Designing an antibody Fv against a Bradyrhizobium integrase

The target is an integrase from Bradyrhizobium, possibly a single domain of the protein. Its binding site is a helical surface that mixes aromatic and aliphatic side chains with charged ones.

Target sequence: MNPKSKLYQPDHWRSRAEATRKKAEGLAYGKPRDRLLNVAIEYDKLARRAQEWQTRRSEDETWSEREL

Starting Fv sequences: VH: QVQLQQSGPELEKPGASVKISCKASGYTFTDYFMNWVKQSHGKSLEWIGLINPSKGKTSYNQKFRGKATLTVDKSSSTAYMDLLSLTSEDSAVYFCARLERIISSFDYWGSGTPVTVSS VL: DIELTQSPAIMSASPGEKVTMTCSASSSVVLIHWYQQKSGTSPKRWIYDALILDSGVPGRFSGSGSGNSYSLTISSVEAEDDATYYCQQGLRFPLTFGSGTKVEIK

Predicted structure:
Amino acid sequence: MNPKSKLYQPDHWRSRAEATRKKAEGLAYGKPRDRLLNVAIEYDKLARRAQEWQTRRSEDETWSEREL
Amino acid sequence: QVQLQQSGPELEKPGASVKISCKASGYTFTDYFMNWVKQSHGKSLEWIGLINPSKGKTSYNQKFRGKATLTVDKSSSTAYMDLLSLTSEDSAVYFCARLERIISSFDYWGSGTPVTVSS
Amino acid sequence: DIELTQSPAIMSASPGEKVTMTCSASSSVVLIHWYQQKSGTSPKRWIYDALILDSGVPGRFSGSGSGNSYSLTISSVEAEDDATYYCQQGLRFPLTFGSGTKVEIK
Repeated sequence: MNPKSKLYQPDHWRSRAEATRKKAEGLAYGKPRDRLLNVAIEYDKLARRAQEWQTRRSEDETWSEREL
Repeated sequence: QVQLQQSGPELEKPGASVKISCKASGYTFTDYFMNWVKQSHGKSLEWIGLINPSKGKTSYNQKFRGKATLTVDKSSSTAYMDLLSLTSEDSAVYFCARLERIISSFDYWGSGTPVTVSS
Repeated sequence: DIELTQSPAIMSASPGEKVTMTCSASSSVVLIHWYQQKSGTSPKRWIYDALILDSGVPGRFSGSGSGNSYSLTISSVEAEDDATYYCQQGLRFPLTFGSGTKVEIK
């Protein structure tokens, strides 16, 4: 499978977020753990970006104007 | 095969304006944002802004608002950048580059347009 | 704006050496891309999403890192690797680039 095509799939980014959260759960409270939790949040945002892009294609509306 | 073909070198005087072009081929022009990047002295890369060719909407790096104006002509699959009120600090090579939307990487670049502003 | 600091600015290497360059972000980013630019040419996307080699990129190149610290490694440099390498973050606008690492092959 072309790695590039997965970048447009929301579940790709959701899986990264979940894996990252699981990694953080194995760490003691502190900065390393907090950094991983912040990374997971960014992956959730990328999942939303990919989801909005898929929805946007079918509705042909102002998606690009909102996030820029 | 994606190609971004840019217009040729420009030599201008301070205070002038220049319009450079970037003709796209090998893909659906309206499916990707077109971006412009400034390279000064063969080193620093600065993102100028982007245009959504489908609707003509733009977003600019604040540093270049009032300096650069981005437009497109969908019928010719060509993006344009106007640089206004040129100074010697605008002397650079200017690239157009196609943006891969989700990850915001530049997967294809134009050939570059040198702009020289002599005073 | 997210600032990207590349290190070193310039390095020399002999064919066969392993080289590593770094890209440090002023805040946590998750989208780092790398570009190769040979003198007098346009940049080419080289590594994207930190780890993925673009089409045609030799297997001696690799990317690593997470959060705010990323690296590009060439396991055994070749003469054709003589170029400047730039990192770029794709997370927040304005999109920003590092200042580059120039690799000179002896």

Binder residues carry the prefix HC (heavy chain) or LC (light chain), and residues without a prefix belong to the target. Numbering is sequential along each chain. Structures and changes in binding alike come from computer predictions, not laboratory measurements.

In the starting design, our first running best, the third HC loop lies against L7, Y8, W13 and W53, while the LC loops cover the helix around E42 and L46. Each candidate is built on the running best and compared with it.

1. The first candidate is LC L31Y + LC R92I. The leucine rests on W13 and L46, and the arginine forms a salt bridge with E42 while lying near the like-charged K45. Predicted affinity falls sharply. The complex has no reliable pose, so we cannot read new contacts. Tyrosine may crowd the leucine's hydrophobic patch, but its effect cannot be separated from that of removing the arginine.

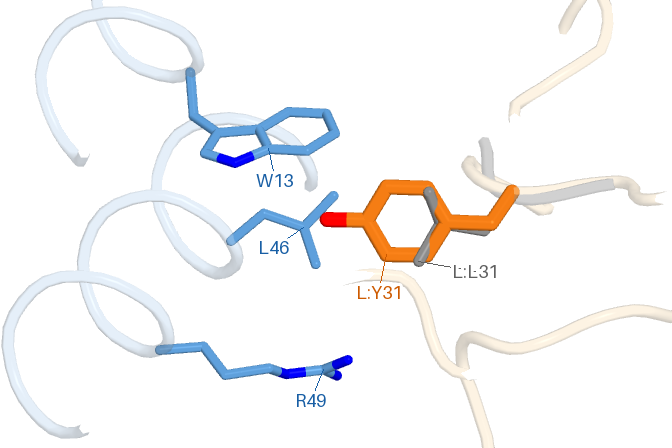
LC L31Y is overlaid on the starting pose, with the old side chain gray, the new one orange and target W13, L46 and R49 blue. Throughout, dashed lines are the polar contacts of just the one model drawn; the text follows the consensus of the predictions, so the two can differ.

2. Next comes HC E100M + HC I102F + LC D49I. HC E100 touches K4, and LC D49 pairs with R16. HC I102 sits in a pocket of Y8, W13, R49, A50 and W53, with a backbone hydrogen bond to R49. Predicted binding is much weaker, and the Fv cannot be placed with confidence. Phenylalanine may overfill the pocket, and removing acids beside target bases could add to the cost.

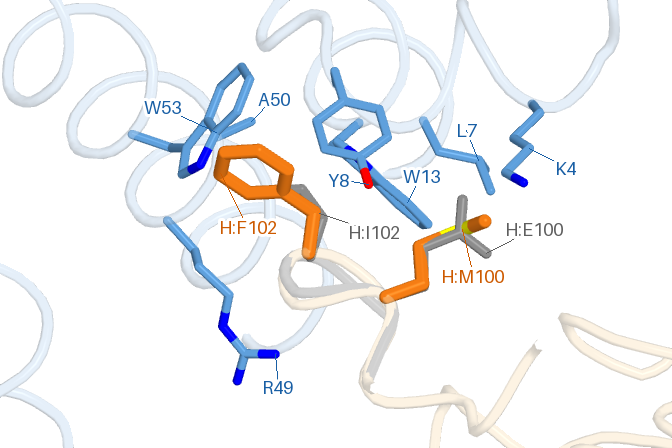
HC I102F and HC E100M are overlaid on the starting pose near K4, Y8, W13 and W53.

3. HC S104T + LC G90W alters small residues in the third loop of each chain, both of which only graze R49. The modelled interaction gets far weaker. No dependable pose emerges; one plausible reason is that tryptophan does not fit where glycine sat.

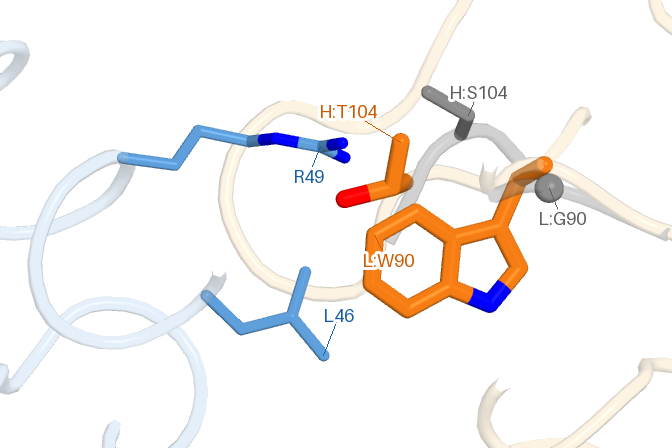
LC G90W and HC S104T appear on the starting pose beside L46 and R49.

4. In HC E100Y + LC L31I, the outgoing glutamate lies against K4 and the leucine against W13 and L46. Predicted affinity is much lower, with no trustworthy geometry to inspect. Either losing the acid near K4 or moving the leucine's branch point closer to the backbone could be responsible.

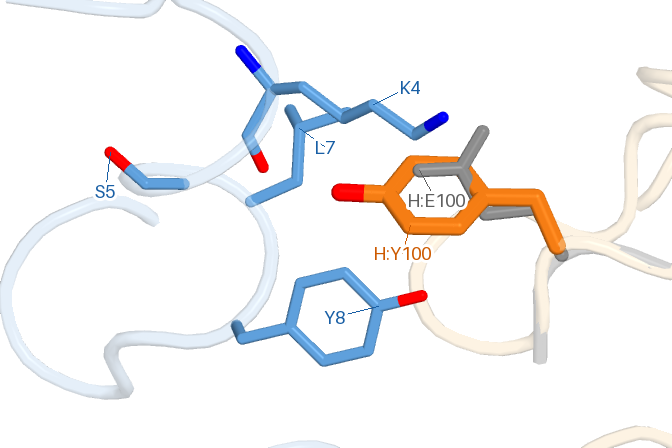
HC E100Y is laid onto the starting pose with K4, S5, L7 and Y8.

5. HC I103N + LC R92L replaces an isoleucine that contacts L7 and W13, along with the arginine that pairs with E42. Predicted affinity falls steeply, and the arrangement of the complex is uncertain. A polar amide probably suits those hydrophobic neighbours poorly, although the LC change may contribute.

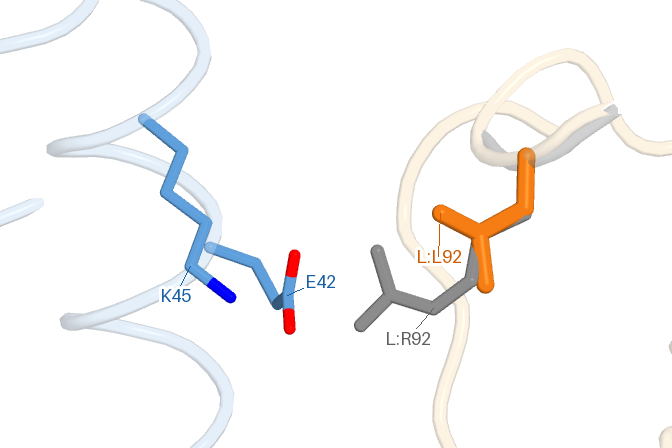
LC R92L is drawn on the starting pose beside E42 and K45.

6. HC I103V + LC R92S changes the same isoleucine, on L7 and W13, and the same arginine, beside E42 and K45. Predicted binding is about the same, so the starting design remains the running best. Valine keeps the hydrophobic contacts, while serine makes no lasting contact. The salt bridge therefore seems dispensable, perhaps because repulsion from K45 disappears with it.

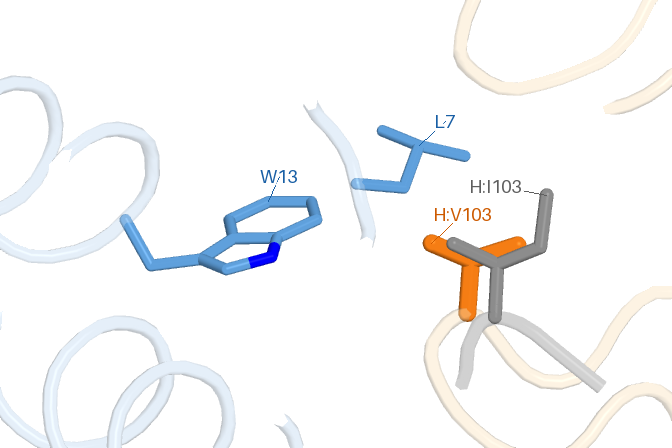
HC I103V is shown with L7 and W13.

7. Consider HC R101N + HC I102K + LC Y48W. HC R101 leans on W53, HC I102 fills the pocket by Y8 and A50, and the framework residue LC Y48 touches L7. The modelled interaction gets much weaker, leaving no credible pose. Burying a charged lysine in a largely hydrophobic pocket is a likely cost, though it is not tested alone.

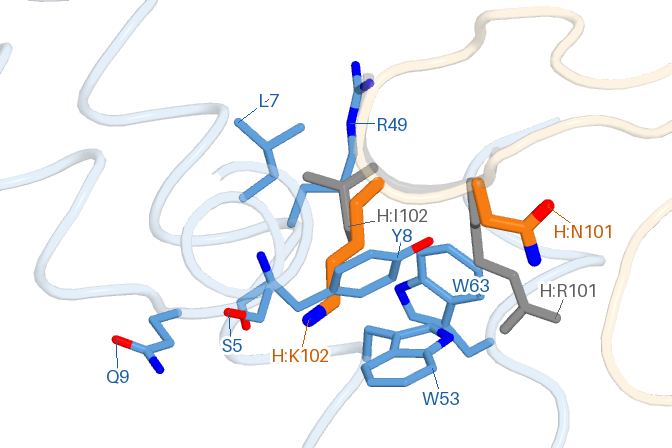
HC I102K and HC R101N are overlaid on the starting pose near Y8, R49 and W53.

8. HC R101D + HC S104R replaces the arginine on W53 and the serine at the edge of R49. Predicted affinity rises sharply, and this candidate becomes the running best. Both new residues hydrogen-bond to S64 in the target's C-terminal tail. HC R104 also forms a salt bridge with E67 and lies against R49 despite their like charges, while HC F33 and HC N52 reach E65. Rearranging the loop's charges may help it engage the tail, but neither change can be credited alone.

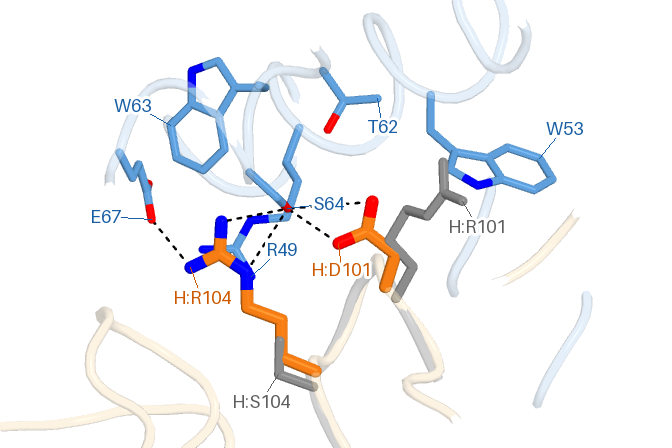
HC R101D and HC S104R are shown among R49, W53, S64 and E67.

9. On this new background comes HC E100Y + LC Y48V. The glutamate touches K4 and hydrogen-bonds to Y8, and the framework tyrosine spans K4 and L7. Predicted binding is far weaker. HC Y100 keeps the hydrogen bond and rests on L7 and Y8, while LC V48 retains only L7. Neither now touches K4, which suggests that holding this lysine matters.

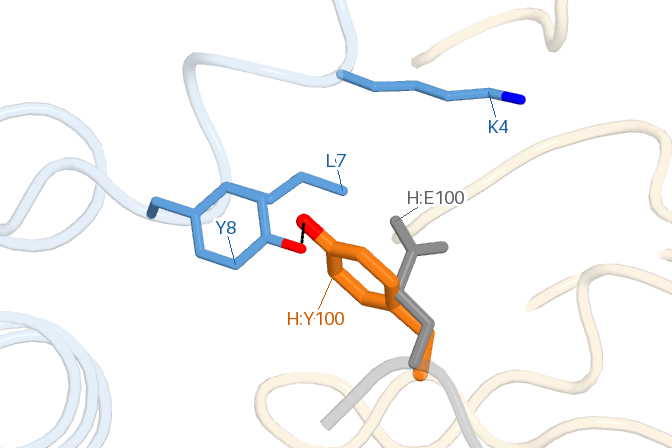
HC E100Y appears with K4, L7 and Y8.

10. The next candidate is HC R104Y + HC D107W + LC D49E. HC R104 engages R49, S64 and E67, HC D107 just brushes K4, and LC D49 pairs with R16. Predicted affinity is lower. In a shifted pose, tyrosine keeps only R49, tryptophan finds no stable partner, and glutamate preserves the R16 salt bridge. Losing the arginine's polar bonds to the tail is a reasonable explanation.

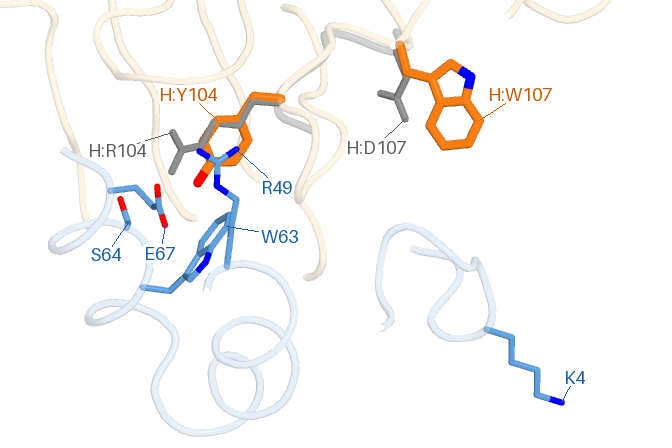
HC R104Y and HC D107W are drawn with K4, R49, S64 and E67.

11. HC K57S + HC R104M replaces a second-loop lysine that pairs with E61 and touches E65, plus the arginine on R49, S64 and E67. The modelled interaction gets weaker. Serine has no persistent contact, and methionine settles on W63. Removing positive charge probably loosens the hold on the acidic tail.

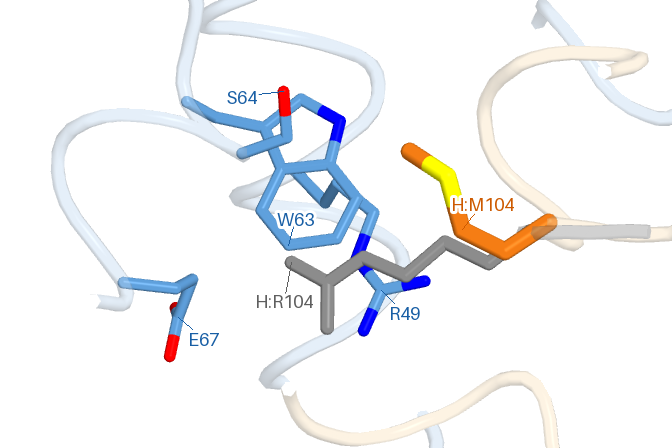
HC R104M is shown near R49, W63, S64 and E67.

12. Now take HC N52H + HC R104Y + LC L91Y. HC N52 hydrogen-bonds to E65 and the backbone of D60, and HC R104 spans R49 and the tail. LC L91 touches E42 and bonds through its backbone to R49. Predicted affinity falls. The pose shifts, with histidine on W63 and S64, HC Y104 on R49 alone, and LC Y91 adding a hydrogen bond to E42. The lost polar contacts with the tail apparently outweigh that gain.

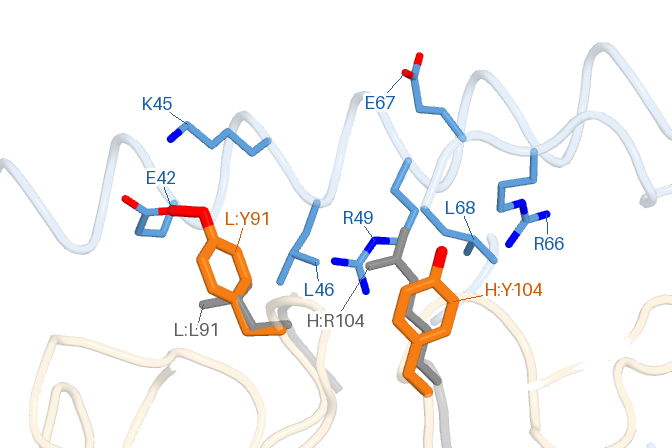
HC R104Y and LC L91Y appear among E42, L46, R49 and E67.

13. HC S54K + LC L91N changes a second-loop serine with no regular partner and the leucine that lies on E42. Predicted binding is stronger, and both changes join the running best. Asparagine hydrogen-bonds to E42 and keeps the backbone bond to R49, while lysine just reaches D60. HC D101 gains W53 and LC V30 gains L46, although some tail contacts disappear. An amide plausibly suits E42 better than leucine does, and lysine may add attraction to D60.

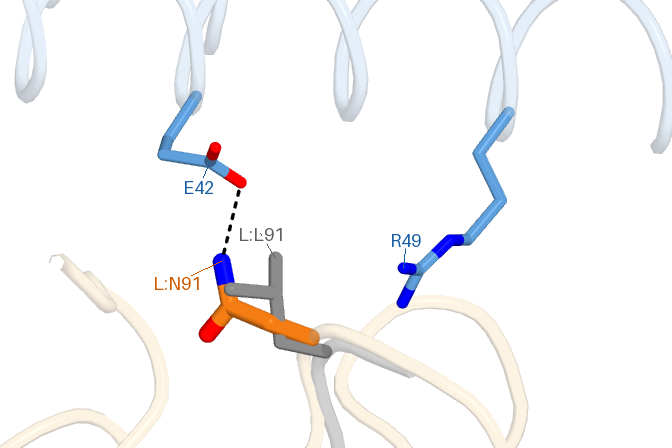
LC L91N is shown beside E42 and R49.

14. In HC Y32H + HC I102V, the first-loop tyrosine has no consistent contact, whereas the isoleucine meets Y8, W13, R49, A50 and W53. Predicted affinity is essentially unchanged, and neither change is kept. Histidine stays unengaged. Valine holds Y8, A50, W53 and the backbone bond to R49, so the pocket seems to accept a slightly smaller branched residue.

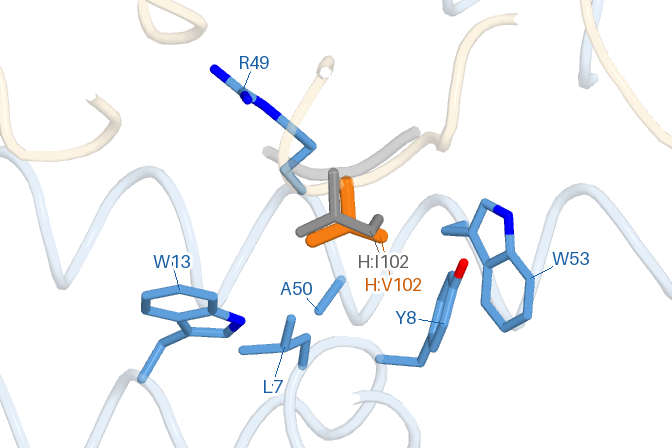
HC I102V is drawn among Y8, W13, R49, A50 and W53.

15. HC I102L + HC R104F + LC L31I alters the pocket isoleucine, the arginine that now contacts only R49, and the leucine on W13 and L46. Predicted affinity falls a long way. The new leucine and isoleucine keep their predecessors' partners, phenylalanine meets R49 and W63, and HC I103 loses W13. These modest differences do not readily explain so large a fall.

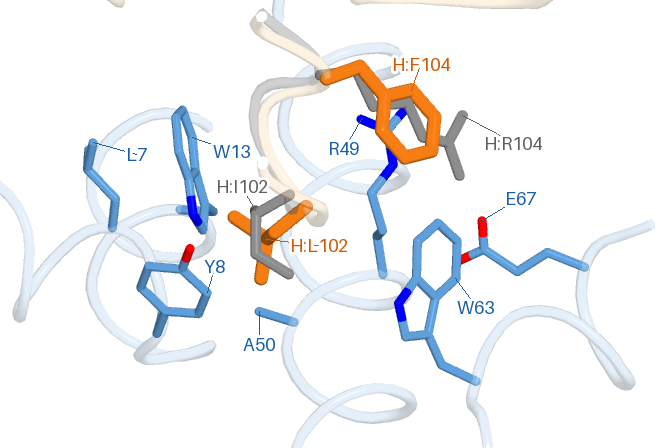
HC I102L and HC R104F are shown with Y8, W13, R49 and W63.

16. HC F33D + HC K57D + HC I102V changes two residues that by now lack stable contacts, together with the pocket isoleucine. The modelled interaction gets stronger, making this the running best. Valine keeps every pocket partner except W13, and neither aspartate engages the target steadily. HC E100 and the backbone of HC D101 gain hydrogen bonds to Y8. Because candidate 14 also carries the valine without benefit, the aspartates may help indirectly, but the contacts do not show how.

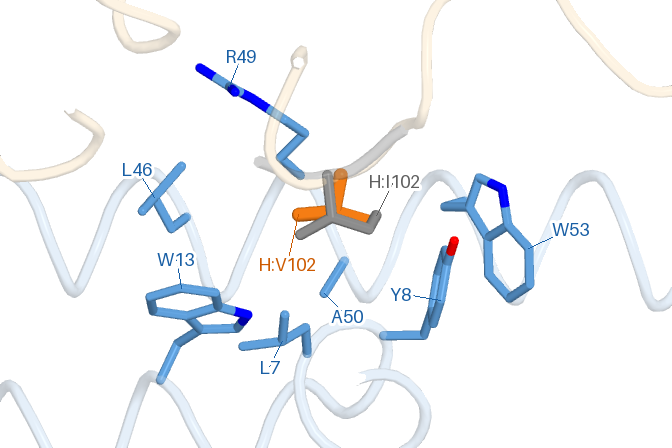
HC I102V appears with Y8, W13, L46, R49, A50 and W53.

17. We turn to HC D101N + HC V102K + LC L31G. The aspartate bonds through its backbone to Y8, touches W53 and pairs with R56; the valine occupies the pocket; and the leucine covers W13 and L46. Predicted binding is much weaker, with no reliable pose. A lost salt bridge, a buried charge and a gap in hydrophobic packing could each contribute.

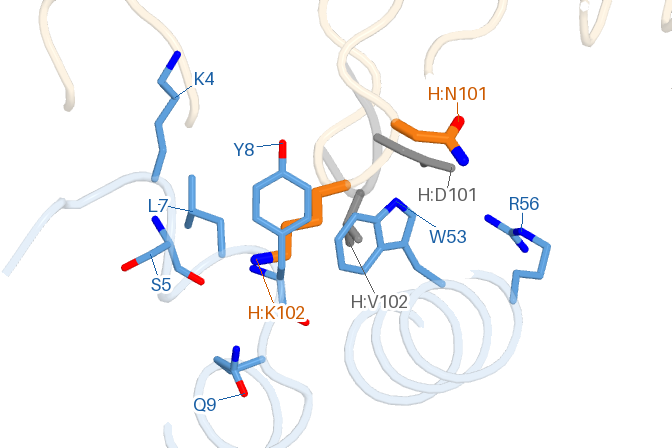
HC V102K and HC D101N are overlaid on the running best's pose near Y8, W53 and R56.

18. HC D101Y + LC G90W + LC R92K replaces the aspartate by Y8, W53 and R56, the glycine whose backbone bonds to R49, and the arginine paired with E42. Predicted affinity is far lower. The pose shifts: tyrosine lies on R49 and W53 and hydrogen-bonds to E52, but neither new LC residue holds the target. As in candidate 3, tryptophan may crowd the LC loop, and losing the R56 salt bridge may also hurt.

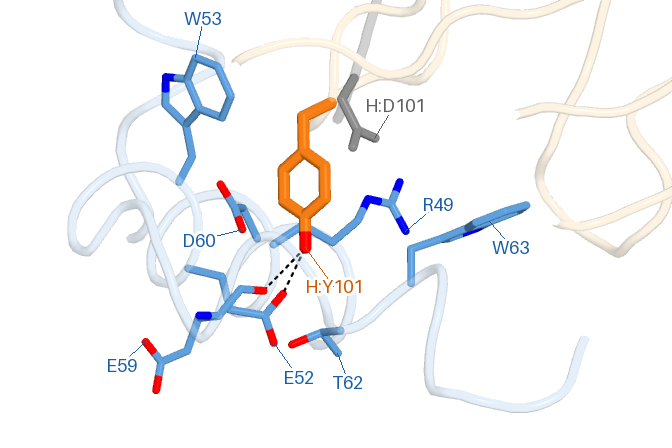
HC D101Y is shown near R49, E52 and W53.

The best design overall is candidate 16, whose predicted affinity is far higher than that of the starting Fv and whose interface is confidently modelled. It carries HC F33D + HC S54K + HC K57D + HC R101D + HC I102V + HC S104R + LC L91N.

Final Fv sequences: VH: QVQLQQSGPELEKPGASVKISCKASGYTFTDYDMNWVKQSHGKSLEWIGLINPKKGDTSYNQKFRGKATLTVDKSSSTAYMDLLSLTSEDSAVYFCARLEDVIRSFDYWGSGTPVTVSS VL: DIELTQSPAIMSASPGEKVTMTCSASSSVVLIHWYQQKSGTSPKRWIYDALILDSGVPGRFSGSGSGNSYSLTISSVEAEDDATYYCQQGNRFPLTFGSGTKVEIK

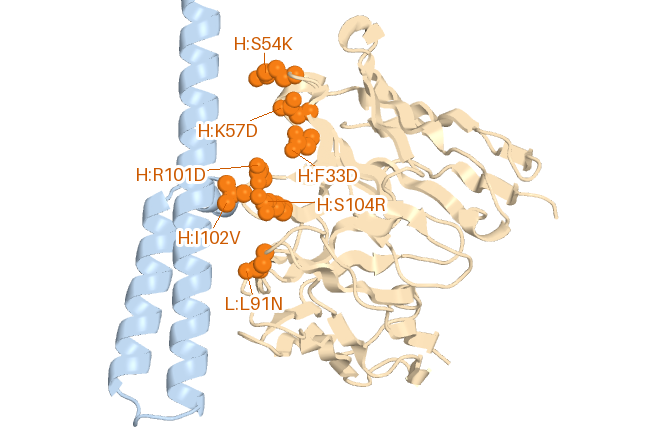
The whole final complex shows the target in pale blue, the binder in pale orange and the side chains that differ from the start as orange spheres.

What does this target want from a binder? Every candidate combines changes, so preferences at single positions are inferences. The predictions favor a compact hydrophobic centre: valine or isoleucine at HC 102, between Y8, A50 and W53, and likewise at HC 103, against L7 and W13. LC V30 and LC L31 cover the patch around L46, and LC Y48 spans K4 and L7. Backbone hydrogen bonds from HC 102, LC 90 and LC 91 hold R49.

Around that centre, the predictions favor complementary polar groups: acids at HC 100, HC 101 and LC 49 facing K4, R56 and R16 respectively, lysine at HC 54 facing D60, and asparagine at LC 91 facing E42. Arginine is preferred at HC 104 despite nearby R49, whereas the salt bridge from LC R92 appears optional. The predictions disfavor candidates with lysine, phenylalanine or even leucine at HC 102, asparagine at HC 103 or tryptophan at LC 90, as well as those that replace HC E100 or LC L31.